# Side-chain substitutions in a minibinder against a BON domain-containing protein

The surface under study belongs to a BON domain-containing protein from Bacteroidota and runs along a helix, through a loop and onto a strand. It offers exposed hydrophobic side chains, flanking charges and accessible backbone groups to a helical minibinder of 66 residues. All structures and binding effects described here come from computational prediction, not from laboratory measurement.

Target: MVDHSKNSLPPGEQEDRRIEEEIKRKLNAITTWDATGIKVKVKHRTVLLTGSVADSKALEQSVLVVFTVKGLKLIDNKISIRKEGIASIISHLASDIEAMTDDKDKDKDQ

Starting binder: SLDAWFFRVYQKVKENEKFNRMAREVYRERDPASMRRMLREAREDGIISDRDYRELRRLLERALAA

The two are predicted to dock like this:
Amino acid sequence: MVDHSKNSLPPGEQEDRRIEEEIKRKLNAITTWDATGIKVKVKHRTVLLTGSVADSKALEQSVLVVFTVKGLKLIDNKISIRKEGIASIISHLASDIEAMTDDKDKDKDQ
Amino acid sequence: SLDAWFFRVYQKVKENEKFNRMAREVYRERDPASMRRMLREAREDGIISDRDYRELRRLLERALAA
């Protein structure tokens, strides 16, 4: 028989909220690279990072922001790098593929 | 830089809970002796190879000298 006689809020849920808010605040304070594409969720002190960033340097810095936050157990990093960093390779192939498919990927000059 | 070094260490140890936590703690401390100890322990525990250890140690010493 499992006994759950306590009436208080789960301290784990409060800690998850604190961790999530701190990470979001730190990401929102960044001005040197674009962090706006990152989504943060925290459950059972595991930090889930999703969304996208512009390049591998931004990916690196995203994870290191989380390193500065105490109290978490694990980092599940699922951030993708936007195709901008590999766009030249994909753009070259995409010109051939556009002759065969109706794909609305932007041709970018940059 | 030390940030690039820490991210590279993280990638090598991210699935090991002990060293994942240690890397984050050492990052916050920024103590070079702790950084070196972390690499030695990861090699001793078989989490990184001897080759990875030598490269990460070389990169660390370069980053600390800058």

Initially, the binder's first helix places D3, F7 and Y10 along the target helix, while its second contributes R24, Y27 and R28 around target F67 and the adjoining loop. Each mutant is made from, and compared with, the best design so far, called the template.

## 1. R28→F

Binder R28, in the second helix, hydrogen-bonds to the backbone of target F67 and rests against T68 and K70. Phenylalanine here is predicted to destabilize the complex severely. No reliable binding arrangement emerges, plausibly because the ring cannot donate the backbone hydrogen bond.

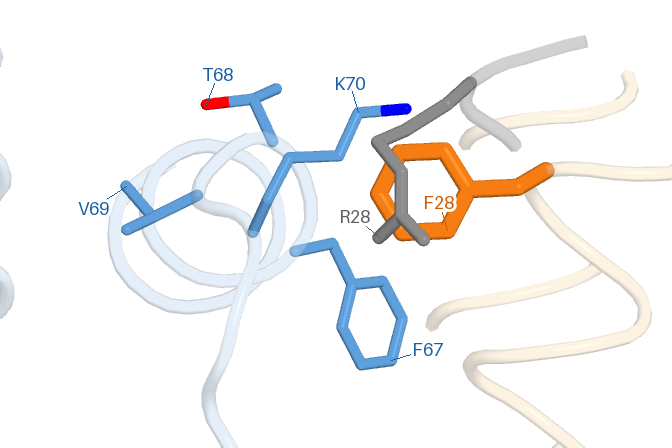
R28→F on the template's pose near target F67, T68 and K70, with the old side chain gray, the new one orange and target residues blue. These views use one predicted model apiece and draw its polar contacts as dashes; a bond that most other predictions lack is treated as absent in the text.

## 2. Y27→I

The neighboring binder residue, Y27, lies against target L64 and F67. The isoleucine mutant is predicted to bind much worse. Its placement is uncertain, but a short, branched side chain probably cannot cover this hydrophobic patch as a ring does.

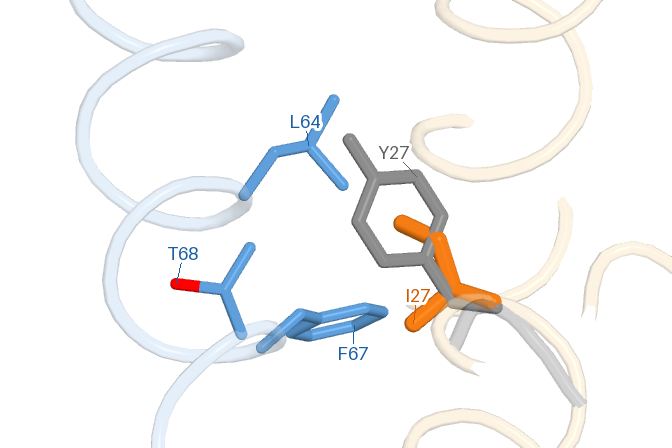
Y27→I on the template's pose, beside target L64, F67 and T68.

## 3. R21→K

Binder R21, also in the second helix, only grazes target L72. Predicted binding is essentially unchanged with lysine, and the template stays. K21 keeps the charge and makes no persistent target contact, suggesting a peripheral position.

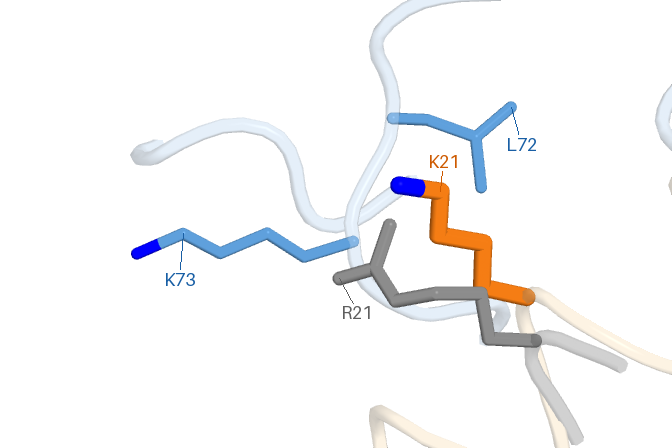
R21→K near target L72 and K73.

## 4. F6→Q + R24→Y

Binder F6, in the first helix, brushes target L64. Binder R24 contacts target F67 and L72 and hydrogen-bonds to the backbone of L72 and K73. Together, the substitutions make the modelled interaction weaker.

Q6 meets target F67, while Y24 retains the F67 and L72 contacts but bonds to the backbone of V69 and G71 instead. Binder E17 and N20 reach the target strand, binder R28 shifts its backbone bond from F67 to T68, and binder D3 loses its bond to target Q61. This rearrangement may cost more than it gains, although neither substitution can be blamed individually.

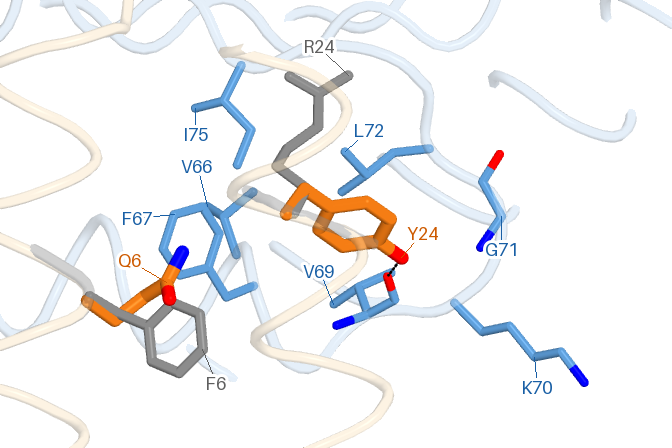
F6→Q + R24→Y near target F67, V69, G71 and L72, with the template laid onto the mutant's pose.

## 5. R24→W

Binder R24, which links target F67 to the backbone of L72 and K73, now changes alone. Tryptophan is predicted to diminish binding sharply. The model cannot place this mutant with confidence; the fused rings may be too broad for the site.

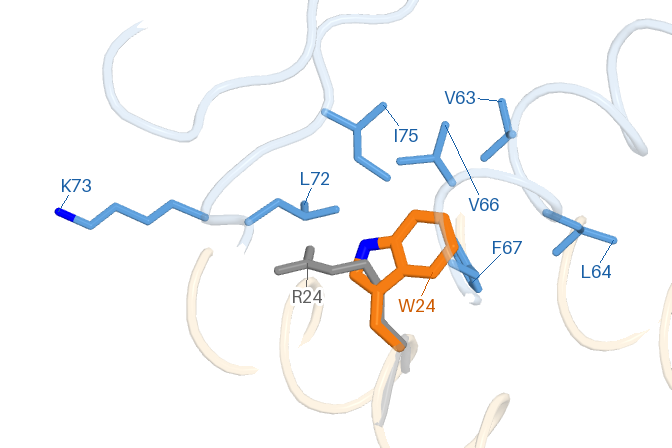
R24→W on the template's pose, near target F67, L72 and K73.

## 6. A4→I

Binder A4, early in the first helix, makes marginal contact with target E60. The isoleucine mutant is a far poorer predicted binder. I4 touches E60 just as lightly, so the contacts do not explain the loss.

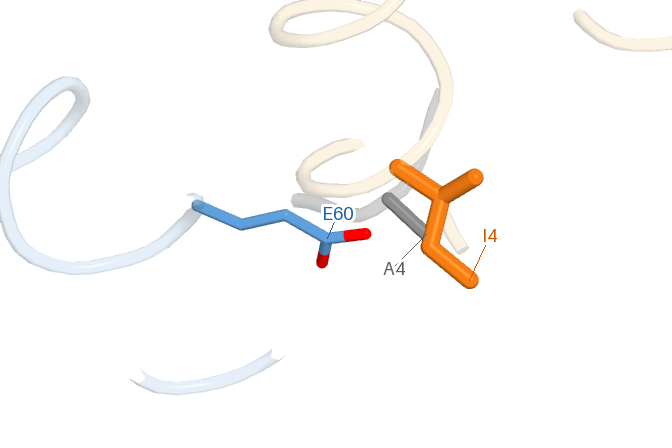
A4→I beside target E60.

## 7. Y10→F

Binder Y10, in the first helix, sits against target V63 and F67. Without its hydroxyl, the modelled interaction gets much weaker. F10 keeps both contacts and adds target I75, so the hydroxyl appears to matter in a way these contacts do not reveal.

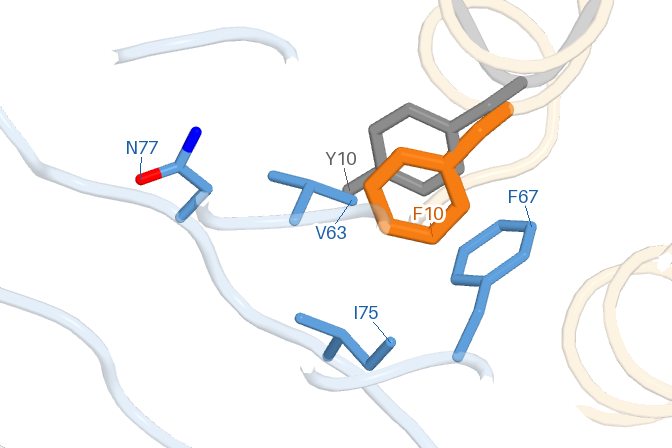
Y10→F among target V63, F67, I75 and N77.

## 8. A4→N

Binder A4, at the fringe of target E60, is now given an amide side chain. The substitution is predicted to destabilize the complex greatly. The binder docks differently, with N4 against target L74 and I75 and bonded to the I75 backbone. Since isoleucine also fares badly, alanine's small size or helix preference may be important.

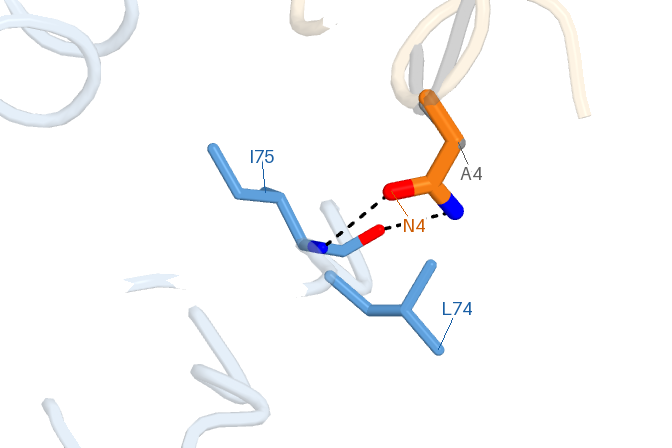
A4→N near target L74 and I75, with the template laid onto the mutant's pose.

## 9. A23→L

Binder A23, in the second helix, scarcely reaches target F67. Leucine is predicted to boost binding, and this mutant becomes the template. L23 settles against the F67 ring, probably burying hydrophobic surface that alanine is too short to cover.

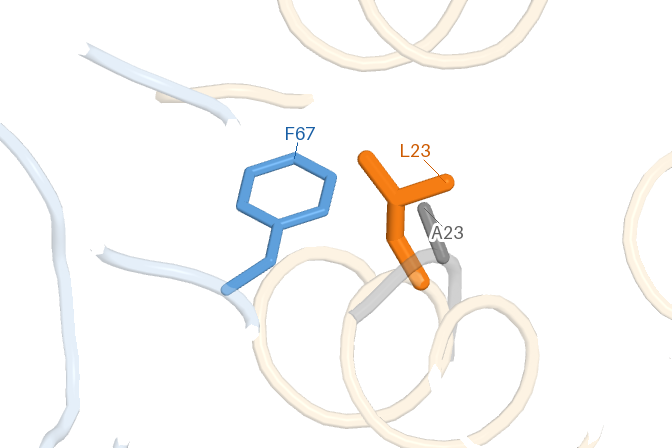
A23→L beside target F67.

## 10. W5→F

Binder W5, in the first helix, has no lasting contact with the target. The phenylalanine mutant is a better predicted binder and is carried forward along with L23. F5 also stays clear of the target, so any benefit is presumably indirect, perhaps through the binder's own packing.

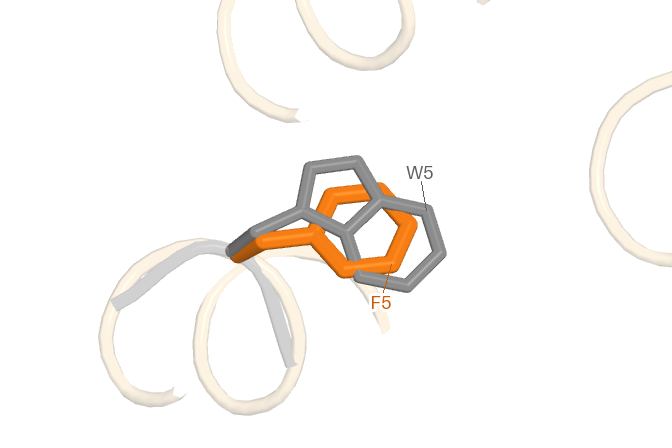
W5→F, with no target residue close enough to be drawn.

## 11. R24→K

Binder R24 still contacts target F67 and L72 and bonds to the loop backbone. With lysine, the design is predicted to bind far worse. The docking changes and K24 meets target L64 instead, suggesting that positive charge alone cannot replace arginine's flat, hydrogen-bonding group.

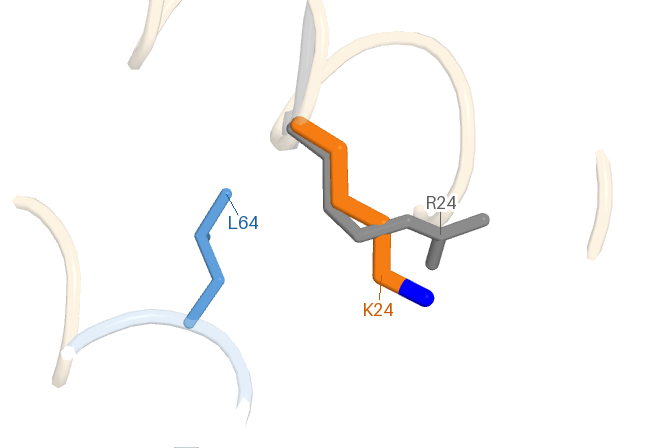
R24→K near target L64, with the template laid onto the mutant's pose.

## 12. D3→T + Y10→S

Binder D3 bonds to target Q61 and touches L64, close to the like-charged E60. In the current template, binder Y10 contacts target V63, F67, I75 and N77 and bonds to the backbone of I75 and N77. The pair is predicted to diminish binding greatly.

T3 retains only L64, and S10 only F67. Losing the hydrogen bonds and the ring likely outweighs any relief of charge repulsion, but the individual effects are not separated.

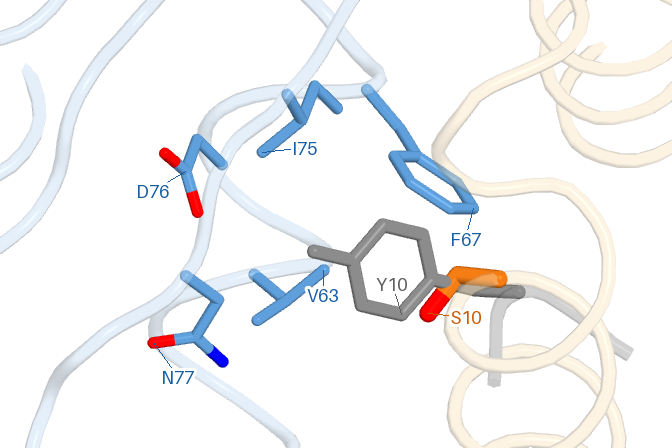
Y10→S near target V63, F67, I75 and N77.

## 13. L23→E

Binder L23 leans on target F67. Glutamate makes the modelled interaction far weaker. No dependable docking is found, consistent with the cost of burying a negative charge against an aromatic ring.

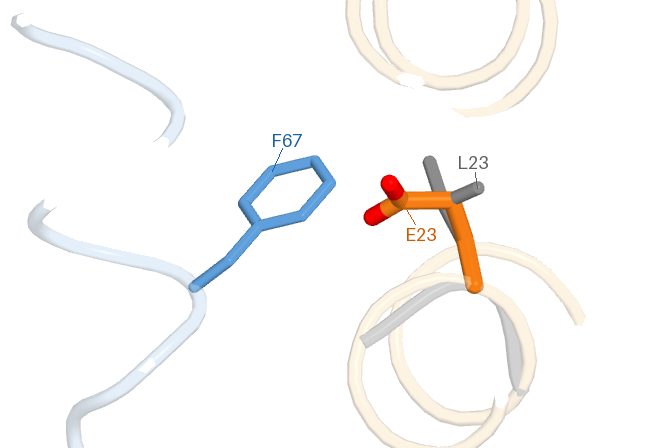
L23→E on the template's pose, beside target F67.

## 14. D3→H + R24→W

These substitutions replace binder D3, which meets target Q61 and L64, and binder R24, which spans target F67, L72 and K73. The mutant is a much poorer predicted binder, and its position on the target is unresolved. Tryptophan alone had a similar effect in mutant 5 and may suffice here, leaving histidine's role unknown.

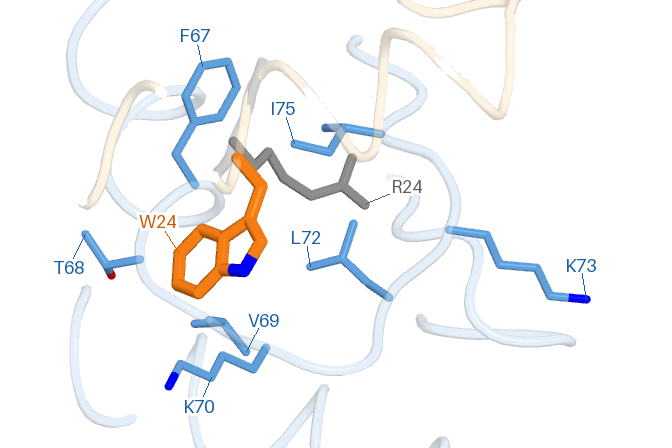
R24→W on the template's pose, near target F67, L72, K73 and I75.

## 15. R37→K

Binder R37, in the third helix, forms no sustained target contact. Lysine leaves predicted binding about the same and is not adopted. K37 is likewise uninvolved, as expected for a conservative change outside the interface.

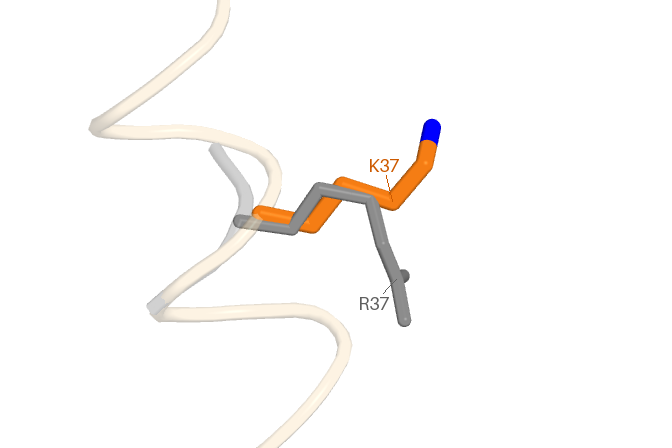
R37→K, with no target residue near enough to be shown.

## 16. E15→K + R24→Y

Binder E15, in a loop, skims target L74, while binder R24 holds target F67, L72 and the backbone of L72 and K73. This combination is predicted to stabilize the complex and becomes the template, retaining F5 and L23.

K15 remains marginal to target L74. Y24 contacts target F67, L72, K73 and I75 and bonds to the K73 backbone. Binder R28 gains contact with target T68, and binder Y10 loses its packing against target N77. Broader coverage by Y24 may help, but neither substitution is tested alone. Mutant 4 also carried Y24 and was predicted to bind worse, so the surrounding sequence appears to matter.

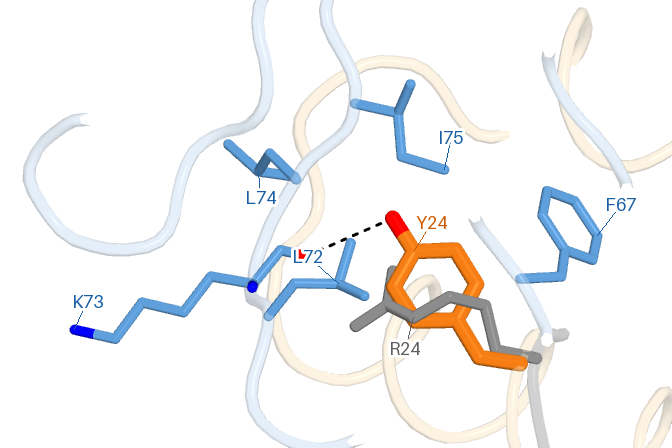
R24→Y among target F67, L72, K73, L74 and I75.

## 17. Y24→W

Binder Y24 bridges target F67, L72, K73 and I75. Enlarging it to tryptophan is predicted to destabilize the complex severely. The binder again has no trustworthy placement, supporting the inference that this site accommodates one ring more readily than two.

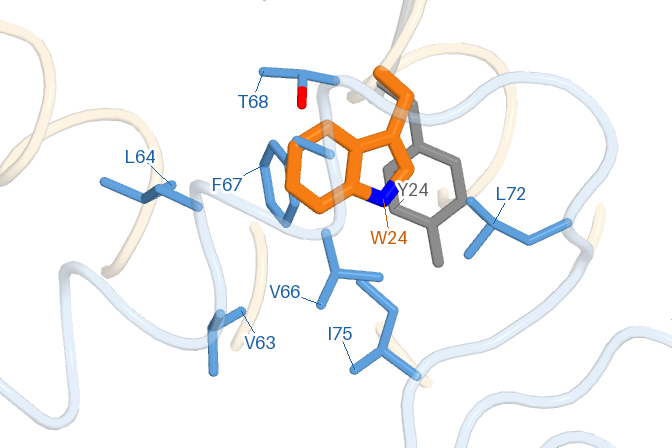
Y24→W on the template's pose, near target F67, L72 and I75.

## What the predictions favor

The best design overall is mutant 16, carrying W5→F + E15→K + A23→L + R24→Y. It is predicted to bind far better than the starting binder, with a confidently modelled interface.

Final binder: SLDAFFFRVYQKVKKNEKFNRMLYEVYRERDPASMRRMLREAREDGIISDRDYRELRRLLERALAA

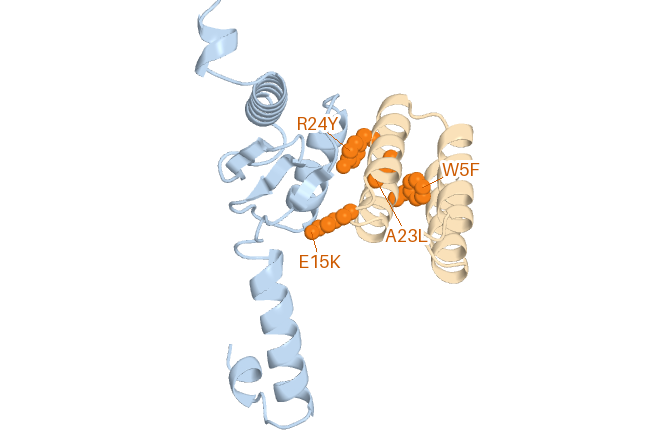
The final complex, with the target pale blue, the binder pale orange and side chains that differ from the start shown as orange spheres.

The predictions favor hydrophobic enclosure of target F67, here by binder F6, Y10, L23, Y24 and Y27. Position 23 suits leucine better than alanine, and position 27 favors tyrosine over isoleucine. Binder F7 extends the coverage to target L59, E60 and V63, while binder E17 and N20 meet target L74.

Around this patch, the target favors side chains that both pack and hydrogen-bond to its backbone: tyrosine at binder position 10 for I75 and N77, arginine or, in a suitable context, tyrosine at 24 for K73, and arginine at 28 for F67. Binder D3 adds a bond to target Q61, though its value is never isolated. Away from the main contacts, phenylalanine is preferred to tryptophan at 5, and lysine is tolerated at 21 and 37.

The predictions argue against tryptophan or lysine at binder position 24, glutamate at 23, phenylalanine at 10 or 28, and replacing the small alanine at 4 with isoleucine or asparagine.